Biochemist: The target is the head-tail adaptor protein from Paracoccaceae: MASALADTFGALVPYTPTGGATRPVQSILRRTPVRAIGPDGVDVLVTSPSWRVRRDLVPELRRGDLVEDAQGTLRVLNVWPQGSPAADAHLICELEDTTE

The starting nanobody is: QVQLQESGGGLVQAGGSLRLSCTTSGFTSSFYVMSWFRQAPGEEREFVGEININSDLTRYADSVKGRFTISRDNAKNTFYLQMNSLKTEDTAVYYCARDRLRIRGSGSPDWYDPWGQGTQVTVSS

In silico complex, binder last:
């Protein structure tokens, strides 16, 4: 499984949009805290599992969509866009562990 | 102040068409979903459909698929709900609402902020 390079450059994460088929998405899924830019421009610490993904790879992204890692299935709860509107290329999705 | 205003409602005969508008003001975010809901008298609000502002992807409730279409005009800060083949059961107050896909806090939060004031659609037989 993933090396330090995969943690830095991401890996193929199984992604299941609601009502859609699972597909692999080049992205970064972490279970350690990450910083995100909040709705007022102030830093937010995301302590739950998170999924960093390019916006153009997940045009259908919606709250409730699923991603998977080695430990199980996680559900998208909050989505924190990163960067300026003109250069915003990534999202940080806050995940909840579904255990099912 | 962030606001939404629906317009374009009215009386129309069954089988007819109507286009609703939702005009936005005060929006600073470029990442959100704009949803349409409707509420008939004595009923709970019912999801109609939505458009993801970032991708223009749309989705619809089963009851309106193939008859209703959501679009937008960025230059006018306006979203549209085109309603075709209208039925008497489509009679309701129609609302637009924004979901920013994020909230702070816990519990059962209200994901939609703001809501519009609503516009009445009445479909006669």
């Amino acid at each position: 499984m993933a090396s330090a390079l995969a943690d830095t450059f991401g890996a193929l994460v199984p992604y299941t949009p609601t009502g859609g088929a699972t597909r692999p998405v080049q992205s970064i899924l972490r279970r350690t805290p990450v910083r995100a830019i909040g709705p007022d421009g102030v830093d937010v610490l995301v302590t739950s599992p998170s999924w960093r993904v390019r916006r153009d790879l997940v045009p259908e992204l919606r709250r409730g969509d699923l991603v998977e890692d080695a430990q199980g299935t996680l559900r998208v709860l909050n989505v924190w866009p990163q960067g300026s509107p003109a250069a915003d290329a990534h999202l940080i999705c806050e995940l909840e562990d579904t255990t099912e | 102040q962030v606001q939404l205003q629906e317009s374009g409602g009215g009386l129309v005969q069954a089988g007819g068409s109507l286009r609703l508008s939702c005009t936005t003001s005060g929006f600073t975010s470029s990442f959100y979903v704009m949803s349409w809901f409707r509420q008939a008298p004595g009923e709970e609000r019912e999801f109609v459909g939505e458009i993801n502002i970032n991708s223009d992807l749309t989705r619809y409730a089963d009851s309106v698929k193939g008859r209703f279409t959501i679009s937008r005009d960025n230059a006018k800060n306006t979203f549209y709900l085109q309603m075709n083949s209208l039925k008497t059961e489509d009679t309701a107050v129609y609302y637009c609402a924004r979901d920013r896909l994020r909230i702070r806090g816990s519990g059962s939060p209200d994901w939609y902020d703001p809501w519009g004031q609503g516009t009445q659609v009445t479909v006669s037989s």

All structures here are modeled, so every effect on binding is predicted rather than measured.

Numbering sequentially along each chain, the first step changes binder Gly107 to Tyr in CDR3. What happens?

Structural biologist: It is a far poorer predicted binder. Gly107 has no consistent contact with the target, yet with tyrosine the nanobody cannot be placed reliably. Contacts don't explain this; perhaps the loop needs glycine's backbone freedom.

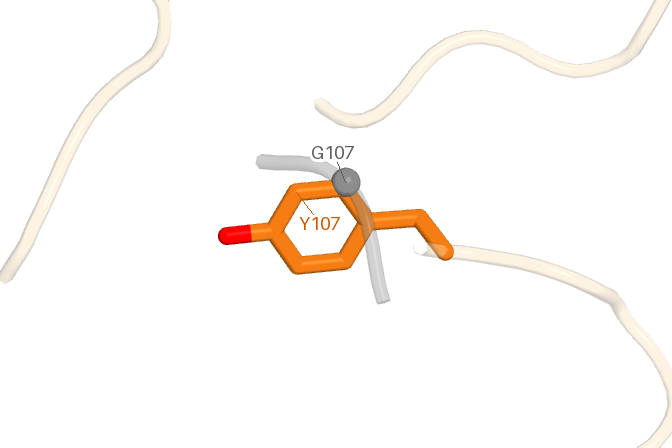
Binder Gly107 to Tyr, with old side chains gray, new ones orange and target residues blue, though none is near enough to appear here. Here and below, any dashes link polar atoms that lie close in one sampled model; only those that persist from model to model count as bonds in the text.

Biochemist: What about binder Phe31 to Ile, in CDR1?

Structural biologist: That is a large predicted loss. Phe31 rests against target Arg55, Val79, Pro81 and Leu91, whereas isoleucine gives no dependable binding mode. A shorter, branched side chain probably cannot cover this largely nonpolar patch as a flat ring does.

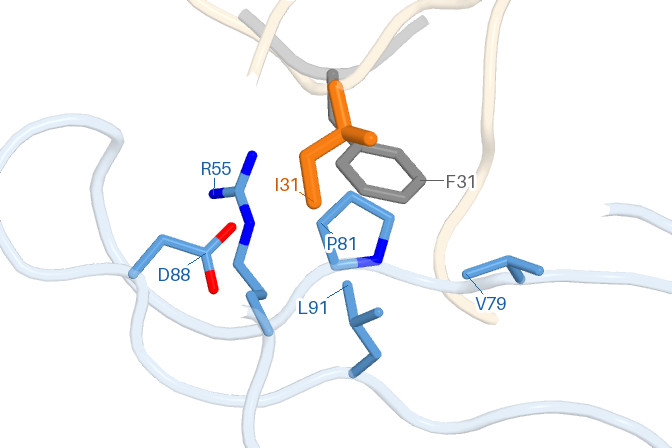
Binder Phe31 to Ile, overlaid on the earlier pose, with target Arg55, Val79, Pro81 and Leu91.

Biochemist: And binder Ser55 to Tyr, in CDR2?

Structural biologist: The variant is a much poorer predicted binder. Ser55 sits against target Pro59 and hydrogen bonds to its backbone; with tyrosine, the complex is uncertain. Tyrosine also has a hydroxyl, but likely holds it too far out to make that bond.

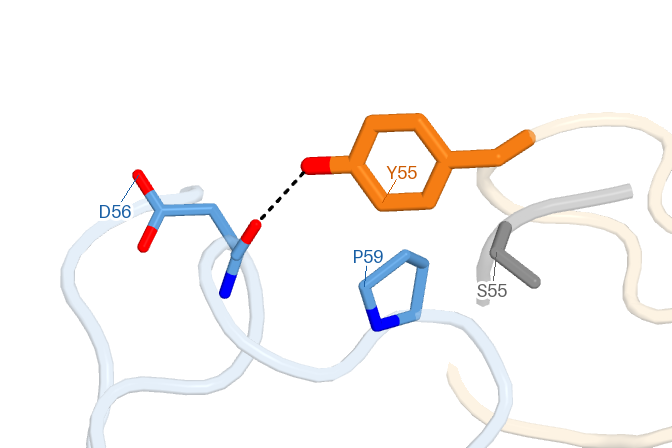
Binder Ser55 to Tyr, near target Asp56 and Pro59.

Biochemist: How does binder Arg104 to Tyr fare, in CDR3?

Structural biologist: The predicted loss is large. Arg104 only grazes target Val44 and Trp80, so its contacts hardly explain why the tyrosine variant has no trustworthy placement.

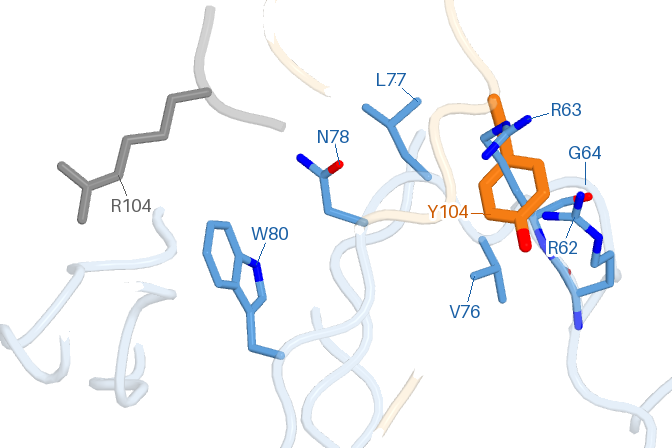
Binder Arg104 to Tyr, overlaid on the earlier pose, with target Arg63, Leu77, Asn78 and Trp80.

Biochemist: Suppose binder Phe31 to Tyr comes together with Gly107 to Tyr.

Structural biologist: Together they make a far poorer predicted binder. The pose is too uncertain to say whether Tyr31 keeps phenylalanine's contacts. The substitution at 107 is damaging alone, so this step says little about Tyr31.

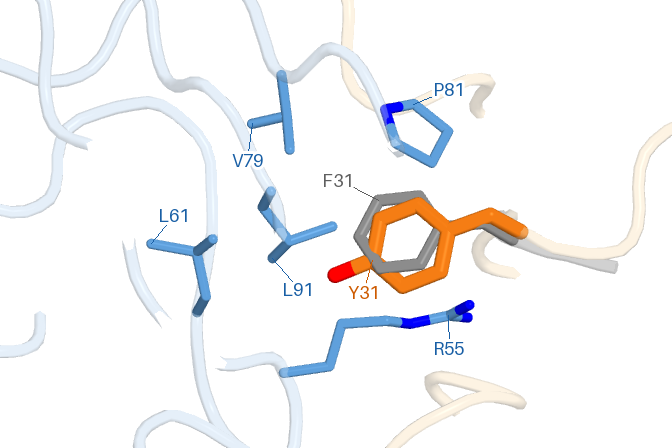
Binder Phe31 to Tyr, overlaid on the earlier pose, with target Arg55, Val79, Pro81 and Leu91.

Biochemist: What of binder Val33 to Tyr in CDR1, with Glu50 to Tyr in CDR2?

Structural biologist: This step brings a large predicted loss. Val33 leans on target Arg62, and Glu50 forms a salt bridge with it. With both tyrosines, no clear binding mode emerges. Crowding or the missing negative charge could be responsible, but the pair doesn't separate them.

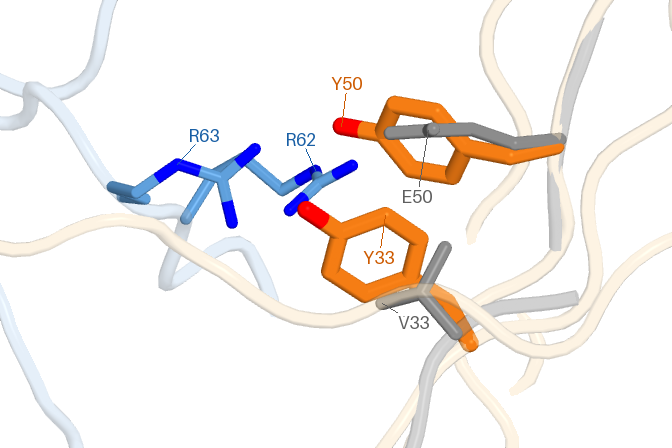
Binder Val33 to Tyr and Glu50 to Tyr, overlaid on the earlier pose, with target Arg62 and Arg63.

Biochemist: What does binder Leu101 to Ile do, in CDR3?

Structural biologist: It gives a much poorer predicted binder. Leu101 nestles against target Arg62 and Val79, and its backbone hydrogen bonds to that of Val79, in a strand. The isoleucine variant cannot be positioned with confidence. Both residues are hydrophobic and equal in size, so branching nearer the backbone may spoil the fit.

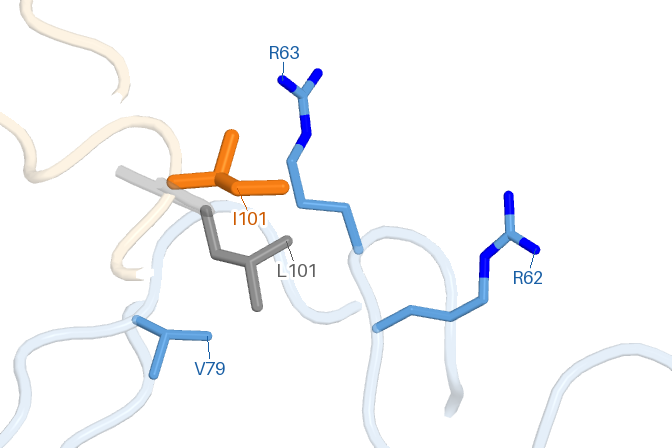
Binder Leu101 to Ile, beside target Arg62, Arg63 and Val79.

Biochemist: And binder Leu101 to Gln?

Structural biologist: Again a large predicted loss, with no reliable pose. Glutamine lacks that early branch but brings a polar amide where leucine meets target Val79. Shape and nonpolar character both seem to matter.

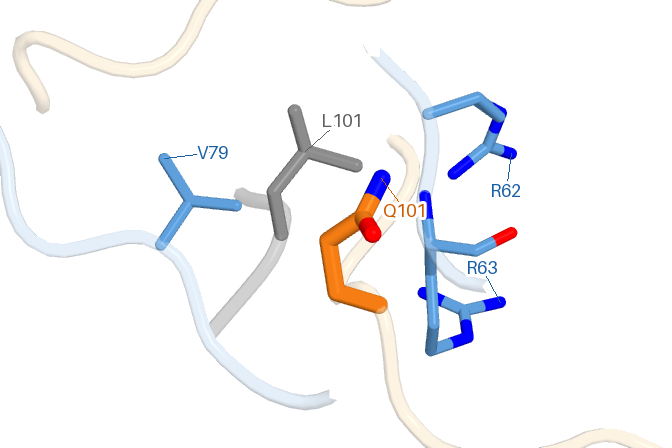
Binder Leu101 to Gln, overlaid on the earlier pose, with target Arg62, Arg63 and Val79.

Biochemist: How about binder Asn54 to Gln in CDR2, plus Asp99 to Trp in CDR3?

Structural biologist: That is a far poorer predicted binder, so the starting design remains the incumbent. Asn54 touches and hydrogen bonds to target Arg55, while Asp99 forms salt bridges with target Arg62 and Arg63. The variant's placement is unresolved. Trading that carboxylate for a bulky ring looks costly, though the longer amide at 54 may contribute.

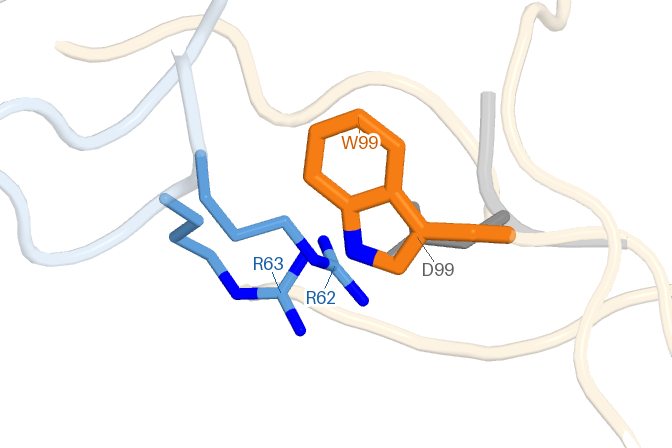
Binder Asp99 to Trp, overlaid on the earlier pose, with target Arg62 and Arg63.

Biochemist: What happens with binder Phe31 to Tyr alone?

Structural biologist: It is a better predicted binder and becomes the incumbent. Tyr31 keeps the packing against target Arg55, Pro81 and Leu91, though not Val79, and binder Trp111 gains contact with target Asn78. The ring presumably preserves the fit, while its hydroxyl may suit the polar surroundings of Arg55. This also points to Tyr107 as the problem in the earlier pairing.

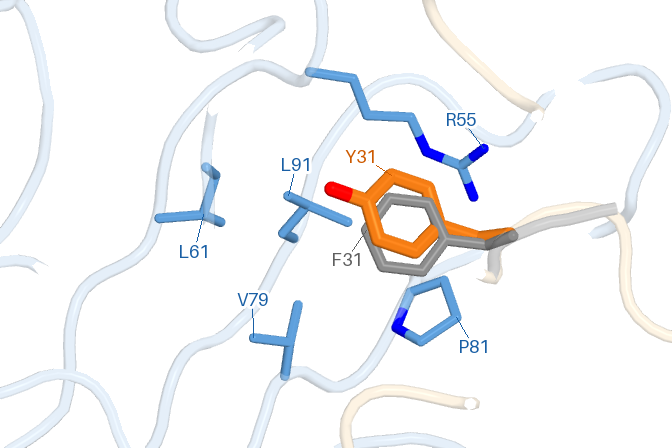
Binder Phe31 to Tyr, among target Arg55, Leu61, Val79, Pro81 and Leu91.

Biochemist: On that background, what does binder Arg100 to Asp do, in CDR3?

Structural biologist: It is a predicted loss, so Arg100 stays. Arginine only brushes target Val79, whereas Asp100 makes a backbone hydrogen bond to target Arg63. Binder Tyr31 regains target Val79, and binder Arg102 adds hydrogen bonds to target Pro39 and Trp80. However, target Asn78 loses its packing with binder Arg102 and Trp111 and its hydrogen bond with the backbone of binder Ile103. Those losses may outweigh the additions.

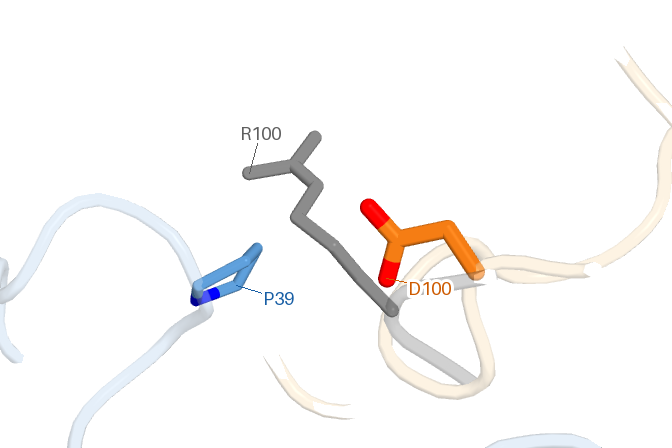
Binder Arg100 to Asp, with target Pro39.

Biochemist: And binder Leu57 to Phe in CDR2, with Arg102 to Ser in CDR3?

Structural biologist: The pair gives a predicted gain, and both join Tyr31 in the incumbent. Leu57 touches only target Glu60 in the previous design, while the broader Phe57 covers Pro59 too. Ser102 gives up arginine's contact with target Pro39, keeps Asn78 and Trp80, and adds a hydrogen bond to Trp80.

Nearby, binder Arg104 gains a hydrogen bond to the backbone of target Leu45. Binder Leu101 trades target Arg62 for Pro81, binder Glu50 settles against that arginine, and binder Trp111 leaves target Asn78. A small serine may let CDR3 seat more closely, but neither substitution can take the credit alone.

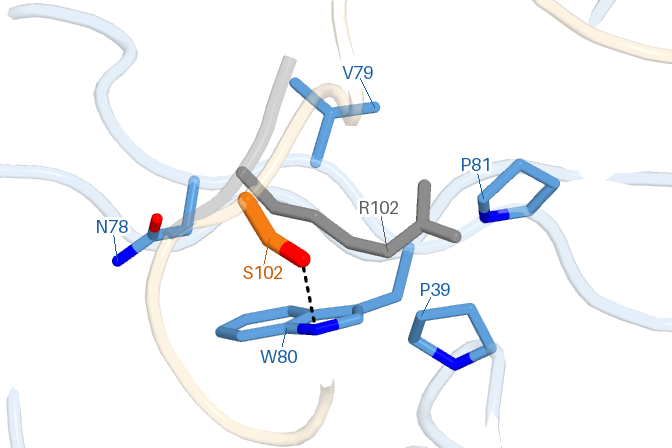
Binder Arg102 to Ser, with target Pro39, Asn78 and Trp80.

Biochemist: What comes of binder Leu101 to Asp?

Structural biologist: A far poorer predicted binder, with a shifted pose. Leucine's backbone bond to target Val79 and its packing against Val79 and Pro81 give way to glancing contacts with Arg63 and Asn78. Binder Ser102 loses its hydrogen bond to target Trp80, and binder Arg104 lets go of target Leu45 and Trp80. Burying a charge at this nonpolar spot is probably too costly.

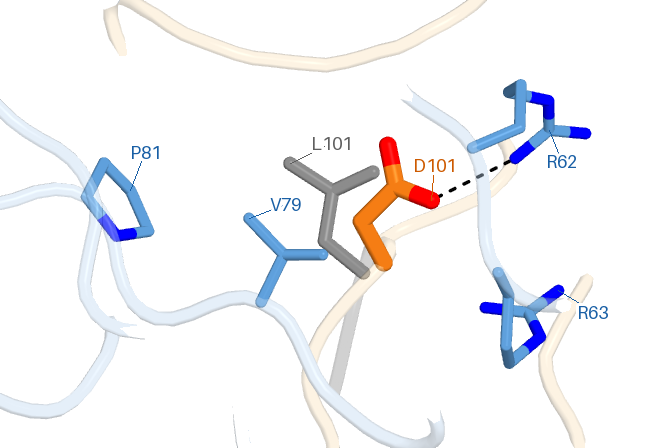
Binder Leu101 to Asp, with target Arg62, Arg63, Val79 and Pro81.

Biochemist: How does binder Glu50 to Leu turn out?

Structural biologist: It produces a large predicted loss. Glu50 both lies against target Arg62 and pairs with its charge, and the leucine variant has no convincing pose. Leucine could offer packing but no salt bridge, suggesting that the charge matters. That also fits the earlier pair containing Tyr50.

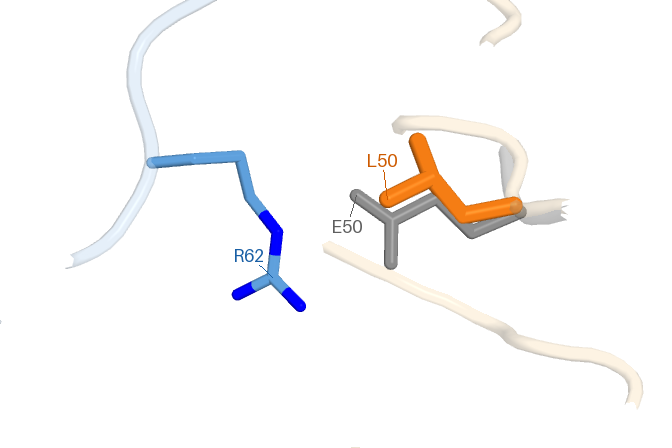
Binder Glu50 to Leu, overlaid on the earlier pose, with target Arg62.

Biochemist: What about binder Ser30 to Gly in CDR1, with Tyr112 to Thr in CDR3?

Structural biologist: The result is a much poorer predicted binder. Ser30 hydrogen bonds to target Arg55, and Tyr112 skims target Arg62 and Arg63; neither replacement holds a lasting contact. The pose moves, bringing binder Tyr31, Asn52 and Arg100 into new contacts with target Val79, Leu61 and Arg63, respectively. Meanwhile, binder Leu101 loses target Pro81, and binder Ser102 loses its packing with target Asn78 and its bond to Trp80. Either substitution could be unseating the loops.

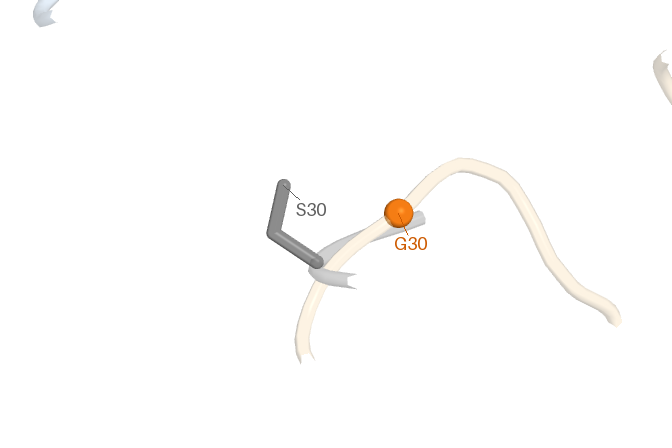
Binder Ser30 to Gly, with the old binder overlaid on the new pose and no target residue near enough to draw.

Biochemist: And binder Ser55 to Ala with Leu101 to Ile?

Structural biologist: The predicted loss is large, and the complex is ill defined. Alanine lacks serine's hydroxyl for bonding to the backbone of target Pro59, and isoleucine may disturb leucine's fit against target Val79 and Pro81. Since Ile101 alone harms the starting design, alanine's own effect is unknown.

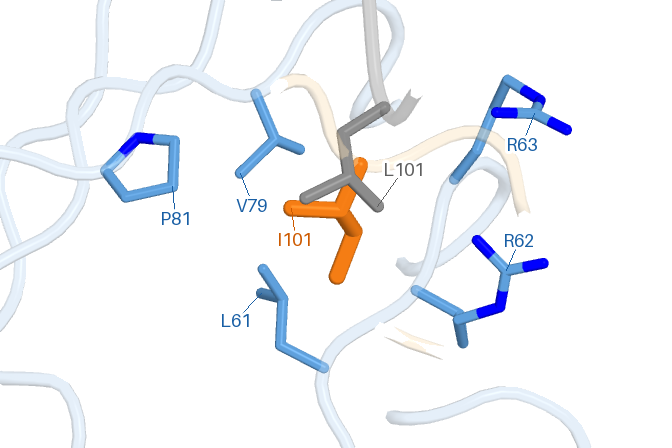
Binder Leu101 to Ile, overlaid on the earlier pose, with target Arg62, Arg63, Val79 and Pro81.

Biochemist: Which design is best overall?

Structural biologist: The incumbent carrying Phe31 to Tyr, Leu57 to Phe and Arg102 to Ser. It is a far better predicted binder than the start, with a confidently modeled interface.

Its sequence is: QVQLQESGGGLVQAGGSLRLSCTTSGFTSSYYVMSWFRQAPGEEREFVGEININSDFTRYADSVKGRFTISRDNAKNTFYLQMNSLKTEDTAVYYCARDRLSIRGSGSPDWYDPWGQGTQVTVSS

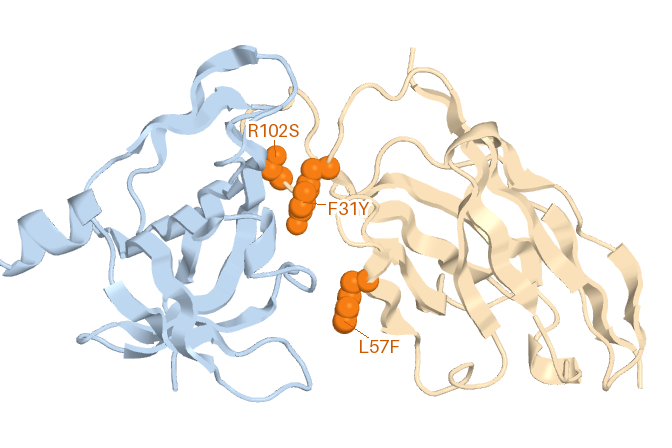
The whole final complex, with the target pale blue, the binder pale orange and side chains that differ from the start as orange spheres.

Biochemist: So what does this target want from a binder?

Structural biologist: The predictions favor an aromatic ring at binder position 31, preferably tyrosine, against target Arg55, Pro81 and Leu91. They favor leucine at binder 101, with its backbone bonded to target Val79. Acidic side chains suit the target's basic loop: binder Glu50 pairs with target Arg62, and binder Asp99 with both Arg62 and Arg63, though the evidence is more direct for Glu50.

Around that core, they favor a small hydrogen bond donor at binder 55, facing target Pro59. Binder Phe57 and Ser102 are favored as a pair, the ring covering target Pro59 and Glu60 and the serine bonding to target Trp80.

In the binder, they argue against isoleucine at 31, against early branching, polarity or charge at 101, against removing the acids, and against tyrosine at 55. They also favor keeping Arg104 and Gly107: even where the starting design makes little or no contact, a tyrosine can bring a large predicted loss.